The target is a bacterial peroxiredoxin, and the chain used here may be only one domain of it.
Target sequence: MAKKLIIIMVNTDPRNGEELGAPFFQATVAAAMDYEVDVVCTATSGQLMKKGFAEKLVVKPGSPKTVYDFIKDAHEAGAKFYCCSPNLDLFDMTADDLIPECEGIVGGAKVMEDIMEDDDVRVLTY
Starting binder, a nanobody, numbered like the target by simple position along the chain: EVQLVESGGGLVQAGESLRLSCAASGSILSDAIAGWYRQPPGKQREGVAAIISESKIKYAESVKGRFAISKANAKNTVYLQMNSLRPEDTAVYYCKVQDPYGIYWGQGTQVTVSS

A model of the two together, with the target as the first chain:
């Protein structure tokens, strides 16, 4: 029985706020069910780990809740967030620019190792 | 915008029971996480109970066996049955609902348990 969920944010465009609620909601659900949950922000989604970025985004226009609120809720439920290492250069970021909810920086080879070498892992891509 | 309205709070004696209700505007509960949080006087808000799915319910350790969360999707309402109340259960109780598109909180209802 799977014990861990890895959510890879690779297809999501932060300019389309409607796409950003579901992955973090699924992270919250899985963490609330006591599964280990890693959320790996890659490609354009790496910007979500930068201070000041997600708090300017909403899932629904006019909502008082931001995408950062979804991230905070998922983190409070137990999900761990990671920024992919190439995103630091791509978006002119340093480790000091990362939100407090970001557990750290991860490389693509390590993520692939985790996926391929552990039979108890499930993967969703967004 | 979805609104959550809590009711059922009040002043009770230790050992008594209360039932809190949280009515949601709109039909959002069948696809959402729903739960109750509380903020004791002078303390940070803490989770009390949550329905994650029809078969997965979580409780804070301090309320297990005394509190029961339930929902009625047809009434779009979440309940918290609070039995064997203690003075340390005194708090403002908040309903929270979350789905893929929104995070919603009620305004809170006061529960006061005297010894």
């Amino acid at each position: 029985m799977a014990k861990k969920l890895i959510i890879i944010m690779v297809n999501t465009d932060p300019r389309n706020g409607e796409e950003l609620g579901a992955p973090f909601f699924q992270a919250t659900v899985a963490a609330a069910m006591d599964y280990e949950v890693d959320v790996v922000c890659t490609a354009t989604s790496g910007q979500l780990m930068k201070k000041g970025f997600a708090e300017k985004l909403v899932v629904k226009p006019g909502s008082p809740k931001t995408v950062y609120d979804f991230i905070k809720d998922a983190h409070e439920a137990g999900a761990k967030f990671y920024c992919c290492s190439p995103n630091l250069d791509l978006f002119d970021m340093t480790a000091d620019d990362l939100i407090p909810e970001c557990e750290g920086i991860v490389g693509g080879a390590k993520v692939m190792e985790d996926i391929m070498e552990d039979d108890d892992v499930r993967v969703l891509t967004y | 915008e979805v609104q959550l309205v809590e009711s059922g709070g009040g002043l009770v004696q230790a050992g008594e029971s209360l039932r809190l209700s949280c009515a949601a505007s709109g039909s959002i509960l069948s696809d959402a996480i729903a739960g109750w949080y509380r903020q004791p006087p002078g303390k940070q808000r803490e989770g009390v109970a949550a329905i994650i799915s029809e078969s997965k319910i979580k409780y804070a350790e301090s309320v297990k066996g005394r509190f029961a969360i339930s929902k009625a999707n047809a009434k779009n309402t979440v309940y918290l049955q609070m039995n064997s109340l203690r003075p340390e259960d005194t708090a403002v109780y908040y309903c929270k609902v979350q789905d893929p598109y929104g995070i919603y909180w009620g305004q809170g209802t006061q529960v006061t348990v005297s010894s």
Every structure and every effect on binding described below was computed, the effects from how a structure prediction model scored the interface, and none of it was measured.

The first round tested K56Y in CDR2 of the binder. In the parent sequence, meaning the best design so far and here the starting one, Lys56 lay against the target's Met33, near the end of a helix. Predicted affinity was essentially unchanged, so the parent sequence stayed as it was. The new Tyr56 still rested on Met33 and was modelled with two added hydrogen bonds, one to the backbone of Met33 and one to the target's Asp34. An aromatic ring with a hydroxyl can make both kinds of contact, but the extra bonds did not show up as a gain.

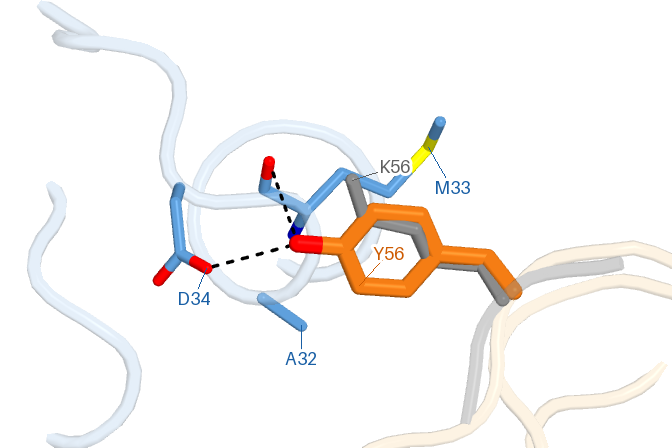
K56Y in close-up, with the old lysine in gray, the new tyrosine in orange and the target's Ala32, Met33 and Asp34 in blue. The close-ups each come from a single predicted structure, whose polar contacts are dashed; a bond that most other predictions lack is treated as absent in the text.

The second round made one change, I52R, also in CDR2. Ile52 of the binder sat against Val29, Ala32 and Met33, a greasy stretch of the target's helix. The change was predicted to destabilize the complex by a large margin, and the parent sequence was kept. The model placed Arg52 too uncertainly for its contacts to be read. A likely reason is that a long, charged side chain is a poor replacement for a compact greasy one among nonpolar neighbors.

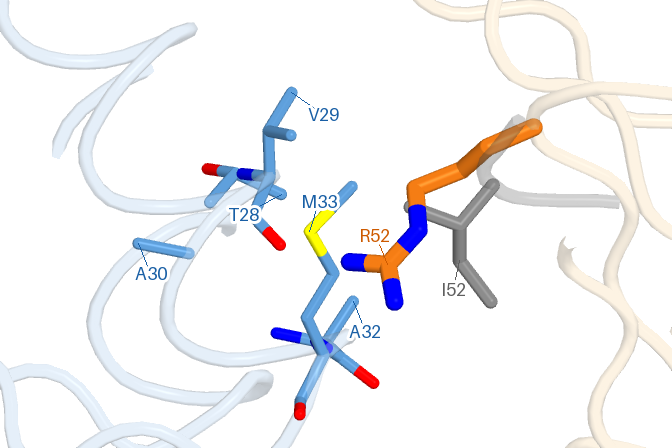
I52R laid onto the earlier design's pose, beside the target's Thr28, Val29, Ala30, Ala32 and Met33.

Round three moved to CDR3 and combined D99F + P100F + G102R. Asp99 had only marginal contact with the target's Phe25 and Phe70, Pro100 nestled against Ala22 and Phe25, and Gly102 just reached Phe70. With all three in place, computed binding went down sharply, and none was carried forward. No reliable placement came out for the new residues, so there are no contacts to compare. Three much larger side chains may simply have been too bulky for this part of the interface, though the round cannot say which of them did the harm.

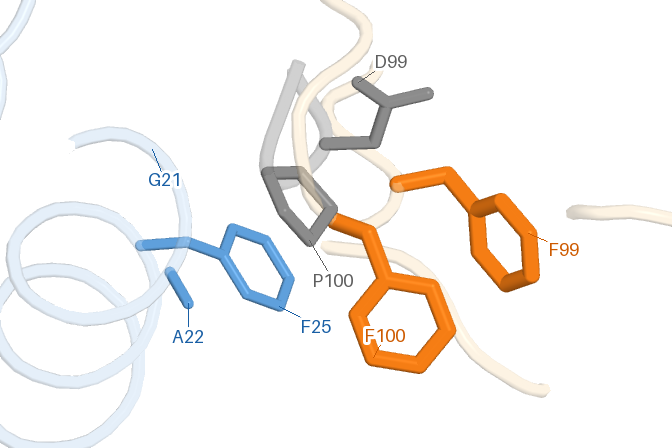
P100F and D99F in CDR3, near the target's Gly21, Ala22 and Phe25.

Round four joined K56Y + D99N + Y101R, again on the starting design. Lys56 and Asp99 had the contacts already described, while Tyr101 lay across the target's Val59 and Lys60. This combination was expected to be a stronger binder, and it became the new parent sequence. Tyr56 took up the same contacts with Met33 and Asp34 as in the first round. Asn99 kept its light touch on Phe25 and Phe70, and Arg101 made only loose contact with Val59, Lys60 and Phe70. A hydrogen bond from the binder's Tyr104 to Lys60 disappeared. Since K56Y alone had made no difference, the gain seems to need at least one of the CDR3 changes. One possible contribution is the loss of Asp99's negative charge beside two aromatic residues, but the contacts do not settle it.

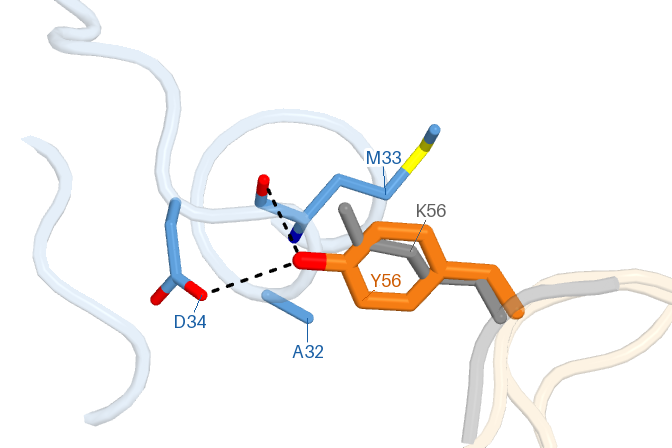
K56Y as modelled in the three-change variant, with the target's Ala32, Met33 and Asp34.

The fifth round introduced P100E into this new parent. Pro100 of CDR3 was still tucked against Ala22 and Phe25. The change was predicted to diminish binding, and proline was retained. Glu100 touched the same two target residues, but hydrogen bonds were lost elsewhere: both of those made by Tyr56, and the one from the binder's Lys58 to the backbone of Ala32. A negative charge is probably unwelcome against an alanine and a phenylalanine; why the effects reached as far as CDR2 is not clear from the contacts.

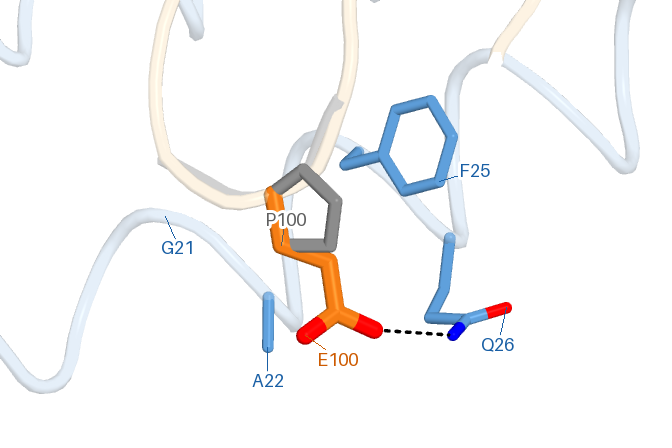
P100E, with the target's Gly21, Ala22, Phe25 and Gln26 drawn around it.

Round six returned to position 52 with a gentler change, I52V. As before, Ile52 covered Val29, Ala32 and Met33. Predicted affinity was lower, so isoleucine stayed. Val52 kept its contact with Met33 but no longer reached Val29 or Ala32. Nearby, Ile33 of CDR1 lost its contact with Val29, Tyr56 its bond to Asp34, and Lys58 its bond to the backbone of Ala32. Valine is just one methylene shorter than isoleucine, and the likely explanation is that it fills the space less well.

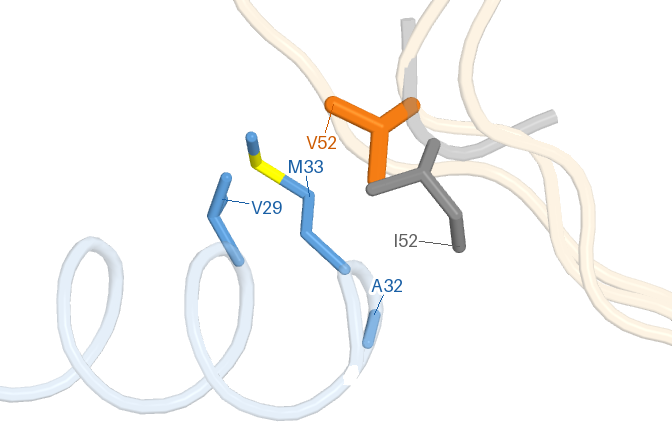
I52V, facing the target's Val29, Ala32 and Met33.

Round seven tried I52Q + Y56L + G102E together. Ile52 had its usual three greasy partners, Tyr56 rested on Met33 while bonding to that residue's backbone and to Asp34, and Gly102 grazed Phe70. The trio was expected to be a much weaker binder, and the parent sequence went on unaltered. The model could not settle the new side chains well enough to describe their contacts. The changes put a polar group where a greasy one had been, removed a hydroxyl and added a negative charge; any of these might have hurt, and the round does not separate them.

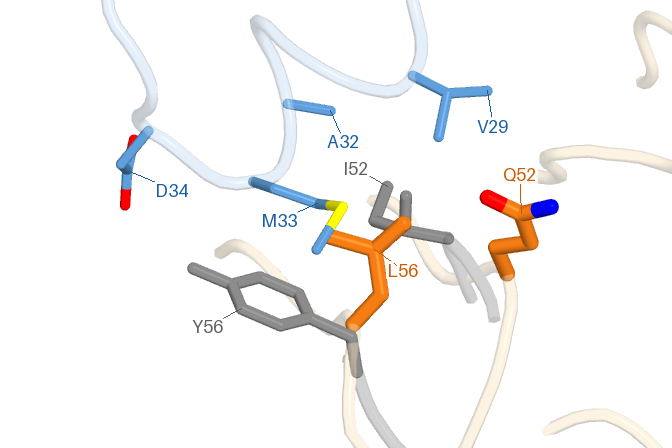
Y56L and I52Q in CDR2, with the target's Val29, Ala32, Met33 and Asp34.

Round eight tested A34V in CDR1. Ala34 had no steady contact with the target. Computed binding held level, and alanine was kept. Val34 made no steady contact either. A slightly larger greasy side chain that does not meet the target would be expected to matter little, provided the binder itself can accommodate it.

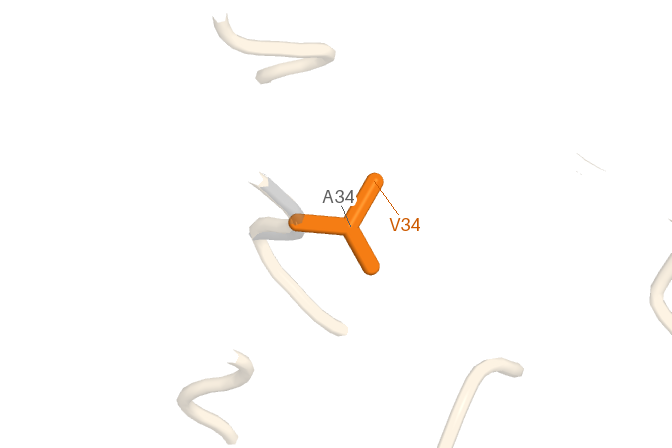
A34V in CDR1, where no target residue lies close enough to be drawn.

In the ninth round the change was E54D, in CDR2. Glu54 likewise lacked any lasting contact with the target. The variant was predicted to bind about as well as the parent, which was left unchanged. Asp54 also stood clear of the target. The swap keeps the negative charge and shortens the side chain, which is a mild change at a position that takes no direct part in the interface.

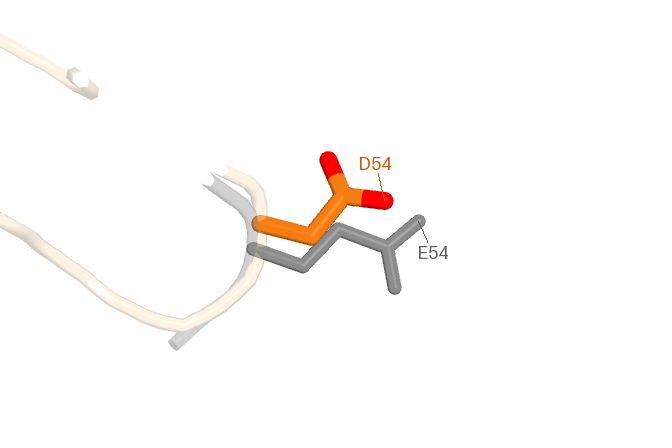
E54D in CDR2, again with no target residue near enough to show.

Round ten examined the neighboring position with S53T. Ser53 of CDR2 had no steady target contact. The change was predicted to boost binding, and Thr53 joined the parent sequence. It now made slight contact with Val29 and Met33. Threonine is serine with one more methyl group, and that small greasy addition plausibly suits these two nonpolar residues.

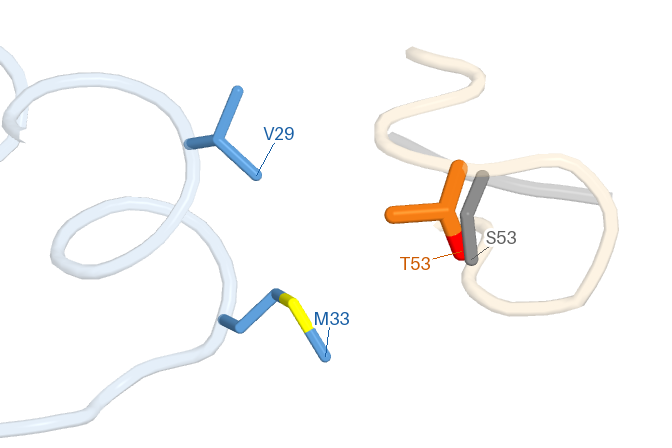
S53T, with the target's Val29 and Met33.

Round eleven looked again at position 101 in CDR3, with R101Q. Arg101 made loose contact with Val59, Lys60 and Phe70. Predicted affinity barely moved, and arginine remained. Gln101 brushed the same three residues. This suggests that the positive charge of arginine is not essential here, which would make sense with the target's own positively charged Lys60 close by.

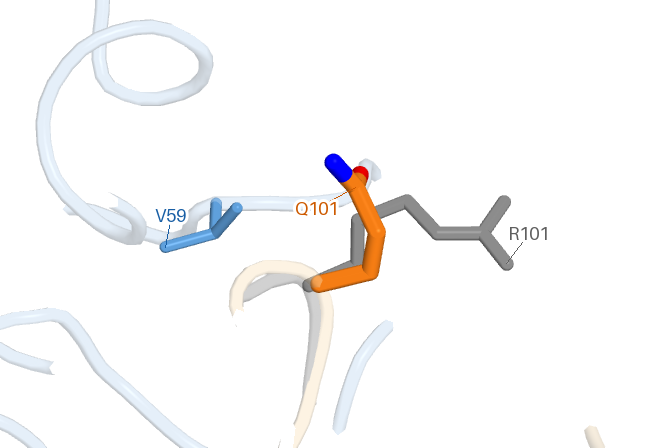
R101Q, beside the target's Val59.

Round twelve combined I52V + Y56W + G102N. In the current parent sequence Ile52 sat against Val29 and Ala32, Tyr56 had its contact and two hydrogen bonds at Met33 and Asp34, and Gly102 just met Phe70. Together the changes were predicted to destabilize the complex, and they were dropped. Val52 was left with faint contact to Val29 and Met33. Trp56 covered Val29 and Met33 but made neither of tyrosine's hydrogen bonds, and Asn102 lightly touched Lys60, Ser63 and Phe70. The binder's Arg45 gained a salt bridge with Glu76, and Lys58 gained contacts with Met33 and Asp34. Against that, Ile33 lost Phe25 and Thr28, and Lys58 lost its bond to the backbone of Ala32. The smaller Val52 probably contributed, as I52V had also been unfavorable alone, but the shares of the other two are unknown.

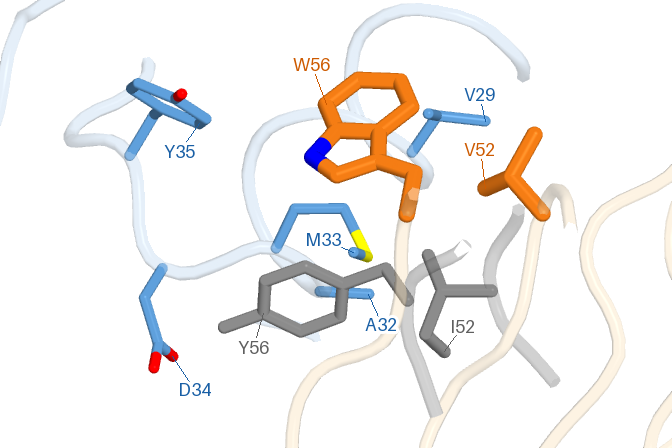
Y56W and I52V, with the target's Val29, Ala32, Met33, Asp34 and Tyr35.

Round thirteen replaced the CDR3 proline with serine, P100S. Pro100 lay, as before, against Ala22 and Phe25. The variant was predicted to bind neither better nor worse, and proline was kept. Ser100 contacted the same pair. A small, uncharged side chain seems to be tolerated at this spot, even a polar one.

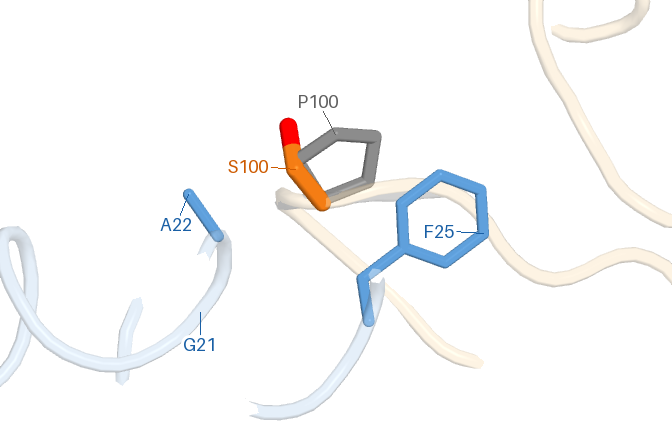
P100S, near the target's Gly21, Ala22 and Phe25.

Round fourteen brought together A32V + T53Y + R101W. Ala32 of the binder's CDR1 lightly touched Phe25, Thr53 had its slight contact with Val29 and Met33, and Arg101 skimmed Val59, Lys60 and Phe70. The combination was expected to be a weaker binder, so all three were set aside. Tyr53 gained fuller contact with Phe25 and Val29, while Val32 and Trp101 kept the light contacts of the residues they replaced. Ile52, however, lost its hold on Val29. The bulky Tyr53 may have crowded it out, though the blame cannot be assigned to one change.

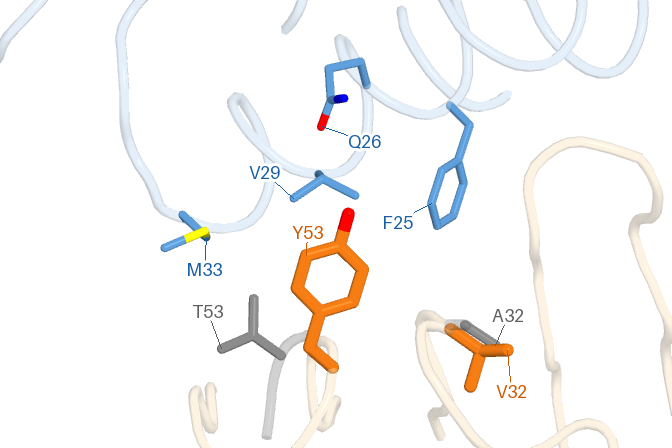
T53Y and A32V, with the target's Phe25, Gln26, Val29 and Met33.

Round fifteen applied I33H + T53M + K58Y. Ile33 of CDR1 filled a greasy patch made by Phe25, Thr28 and Val29. Thr53 lightly touched Val29 and Met33, and Lys58 paired its charge with Asp34 while bonding to the backbone of Ala32. Computed binding went down by a large margin, and the parent sequence stood. None of the new residues was placed with enough confidence to read its contacts. Replacing Lys58 removes the positive charge that faced Asp34, and histidine is more polar than isoleucine; either could be costly, but the three were never tested apart.

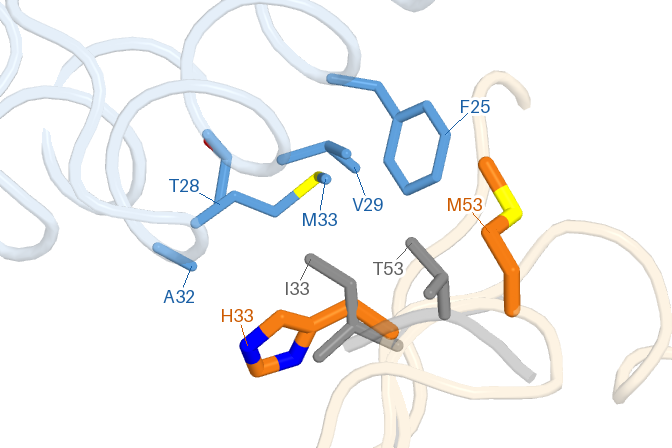
I33H and T53M, around the target's Phe25, Thr28, Val29, Ala32 and Met33.

Round sixteen tested Y56R + R101Y + I103L. Tyr56 and Arg101 had the contacts already given, and Ile103 of CDR3 was lodged against Lys65, Asp69 and Phe70. The set was predicted to diminish binding and was not adopted. Arg56 kept Met33 and the bond to its backbone but lost the one to Asp34. Tyr101 lay on Val59, and Leu103 held its three partners and added Asp73. The binder's Glu1 newly touched Pro64, and the backbones of Pro100 and Ala22 formed a hydrogen bond. Ile33, meanwhile, lost Thr28 and Val29. That lost greasy contact may explain part of the decline, but not which change caused it.

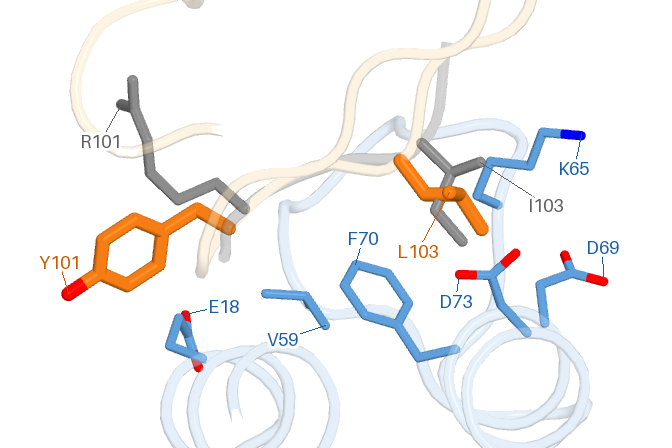
I103L and R101Y, with the target's Glu18, Val59, Lys65, Asp69, Phe70 and Asp73.

Round seventeen joined Y56F + R101S + G102F. Tyr56 again had Met33 and its two hydrogen bonds, while Arg101 and Gly102 made only loose contacts, the latter with Phe70. Predicted affinity was lower, and the parent sequence was retained. Phe56 still rested on Met33 but, without a hydroxyl, made neither hydrogen bond. Ser101 and Phe102 touched the same residues as their predecessors. The missing bonds are a reasonable suspect, although the other two changes may have played a part.

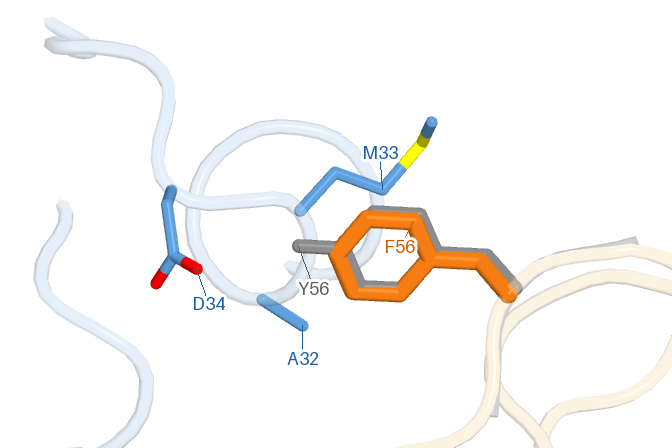
Y56F, with the target's Ala32, Met33 and Asp34.

The best design overall was therefore the parent sequence from round ten, which carries K56Y + S53T + D99N + Y101R and is predicted to bind far more strongly than the starting nanobody, with moderate confidence in its modelled interface.
Final binder sequence: EVQLVESGGGLVQAGESLRLSCAASGSILSDAIAGWYRQPPGKQREGVAAIITESYIKYAESVKGRFAISKANAKNTVYLQMNSLRPEDTAVYYCKVQNPRGIYWGQGTQVTVSS

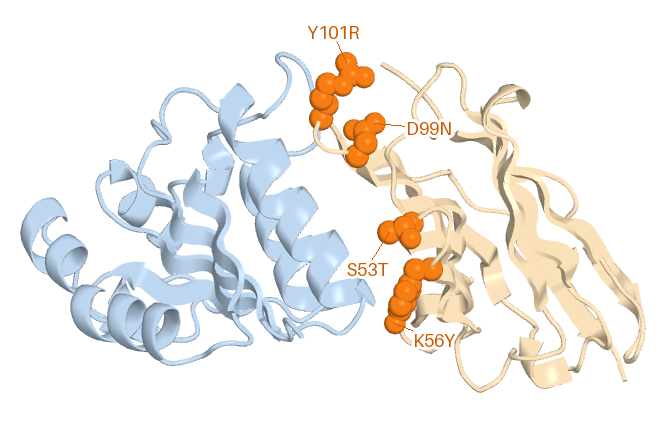
The whole final complex, with the target in pale blue, the binder in pale orange and the side chains that differ from the start as orange spheres.

For this target, the predictions favor a greasy core facing the helix that carries Phe25, Val29 and Met33. Position 52 has the clearest evidence: isoleucine was preferred, with valine too small and arginine far worse. Ile33 supplies similar contact from CDR1, though its replacement was tried only in company. Position 53 favors the small step up to threonine; larger residues there appeared only in losing combinations. At position 56, tyrosine offers both a ring for Met33 and hydrogen bonds, but alone it did no better than lysine, so its value remains uncertain. Lys58 and Lys96 are modelled in salt bridges with Asp34 and Asp73, which makes a positive charge sensible at both, although position 96 was never varied and position 58 only alongside other changes.

In CDR3, position 100 favors something small and uncharged: proline and serine scored alike, while glutamate was worse. Position 101 accepts arginine or glutamine. Ile103 provides greasy contact near Phe70, and glycine is the cautious choice at 102, since every replacement came in a losing group. What to avoid most clearly is a charge pressed into the greasy surface, at position 52 above all.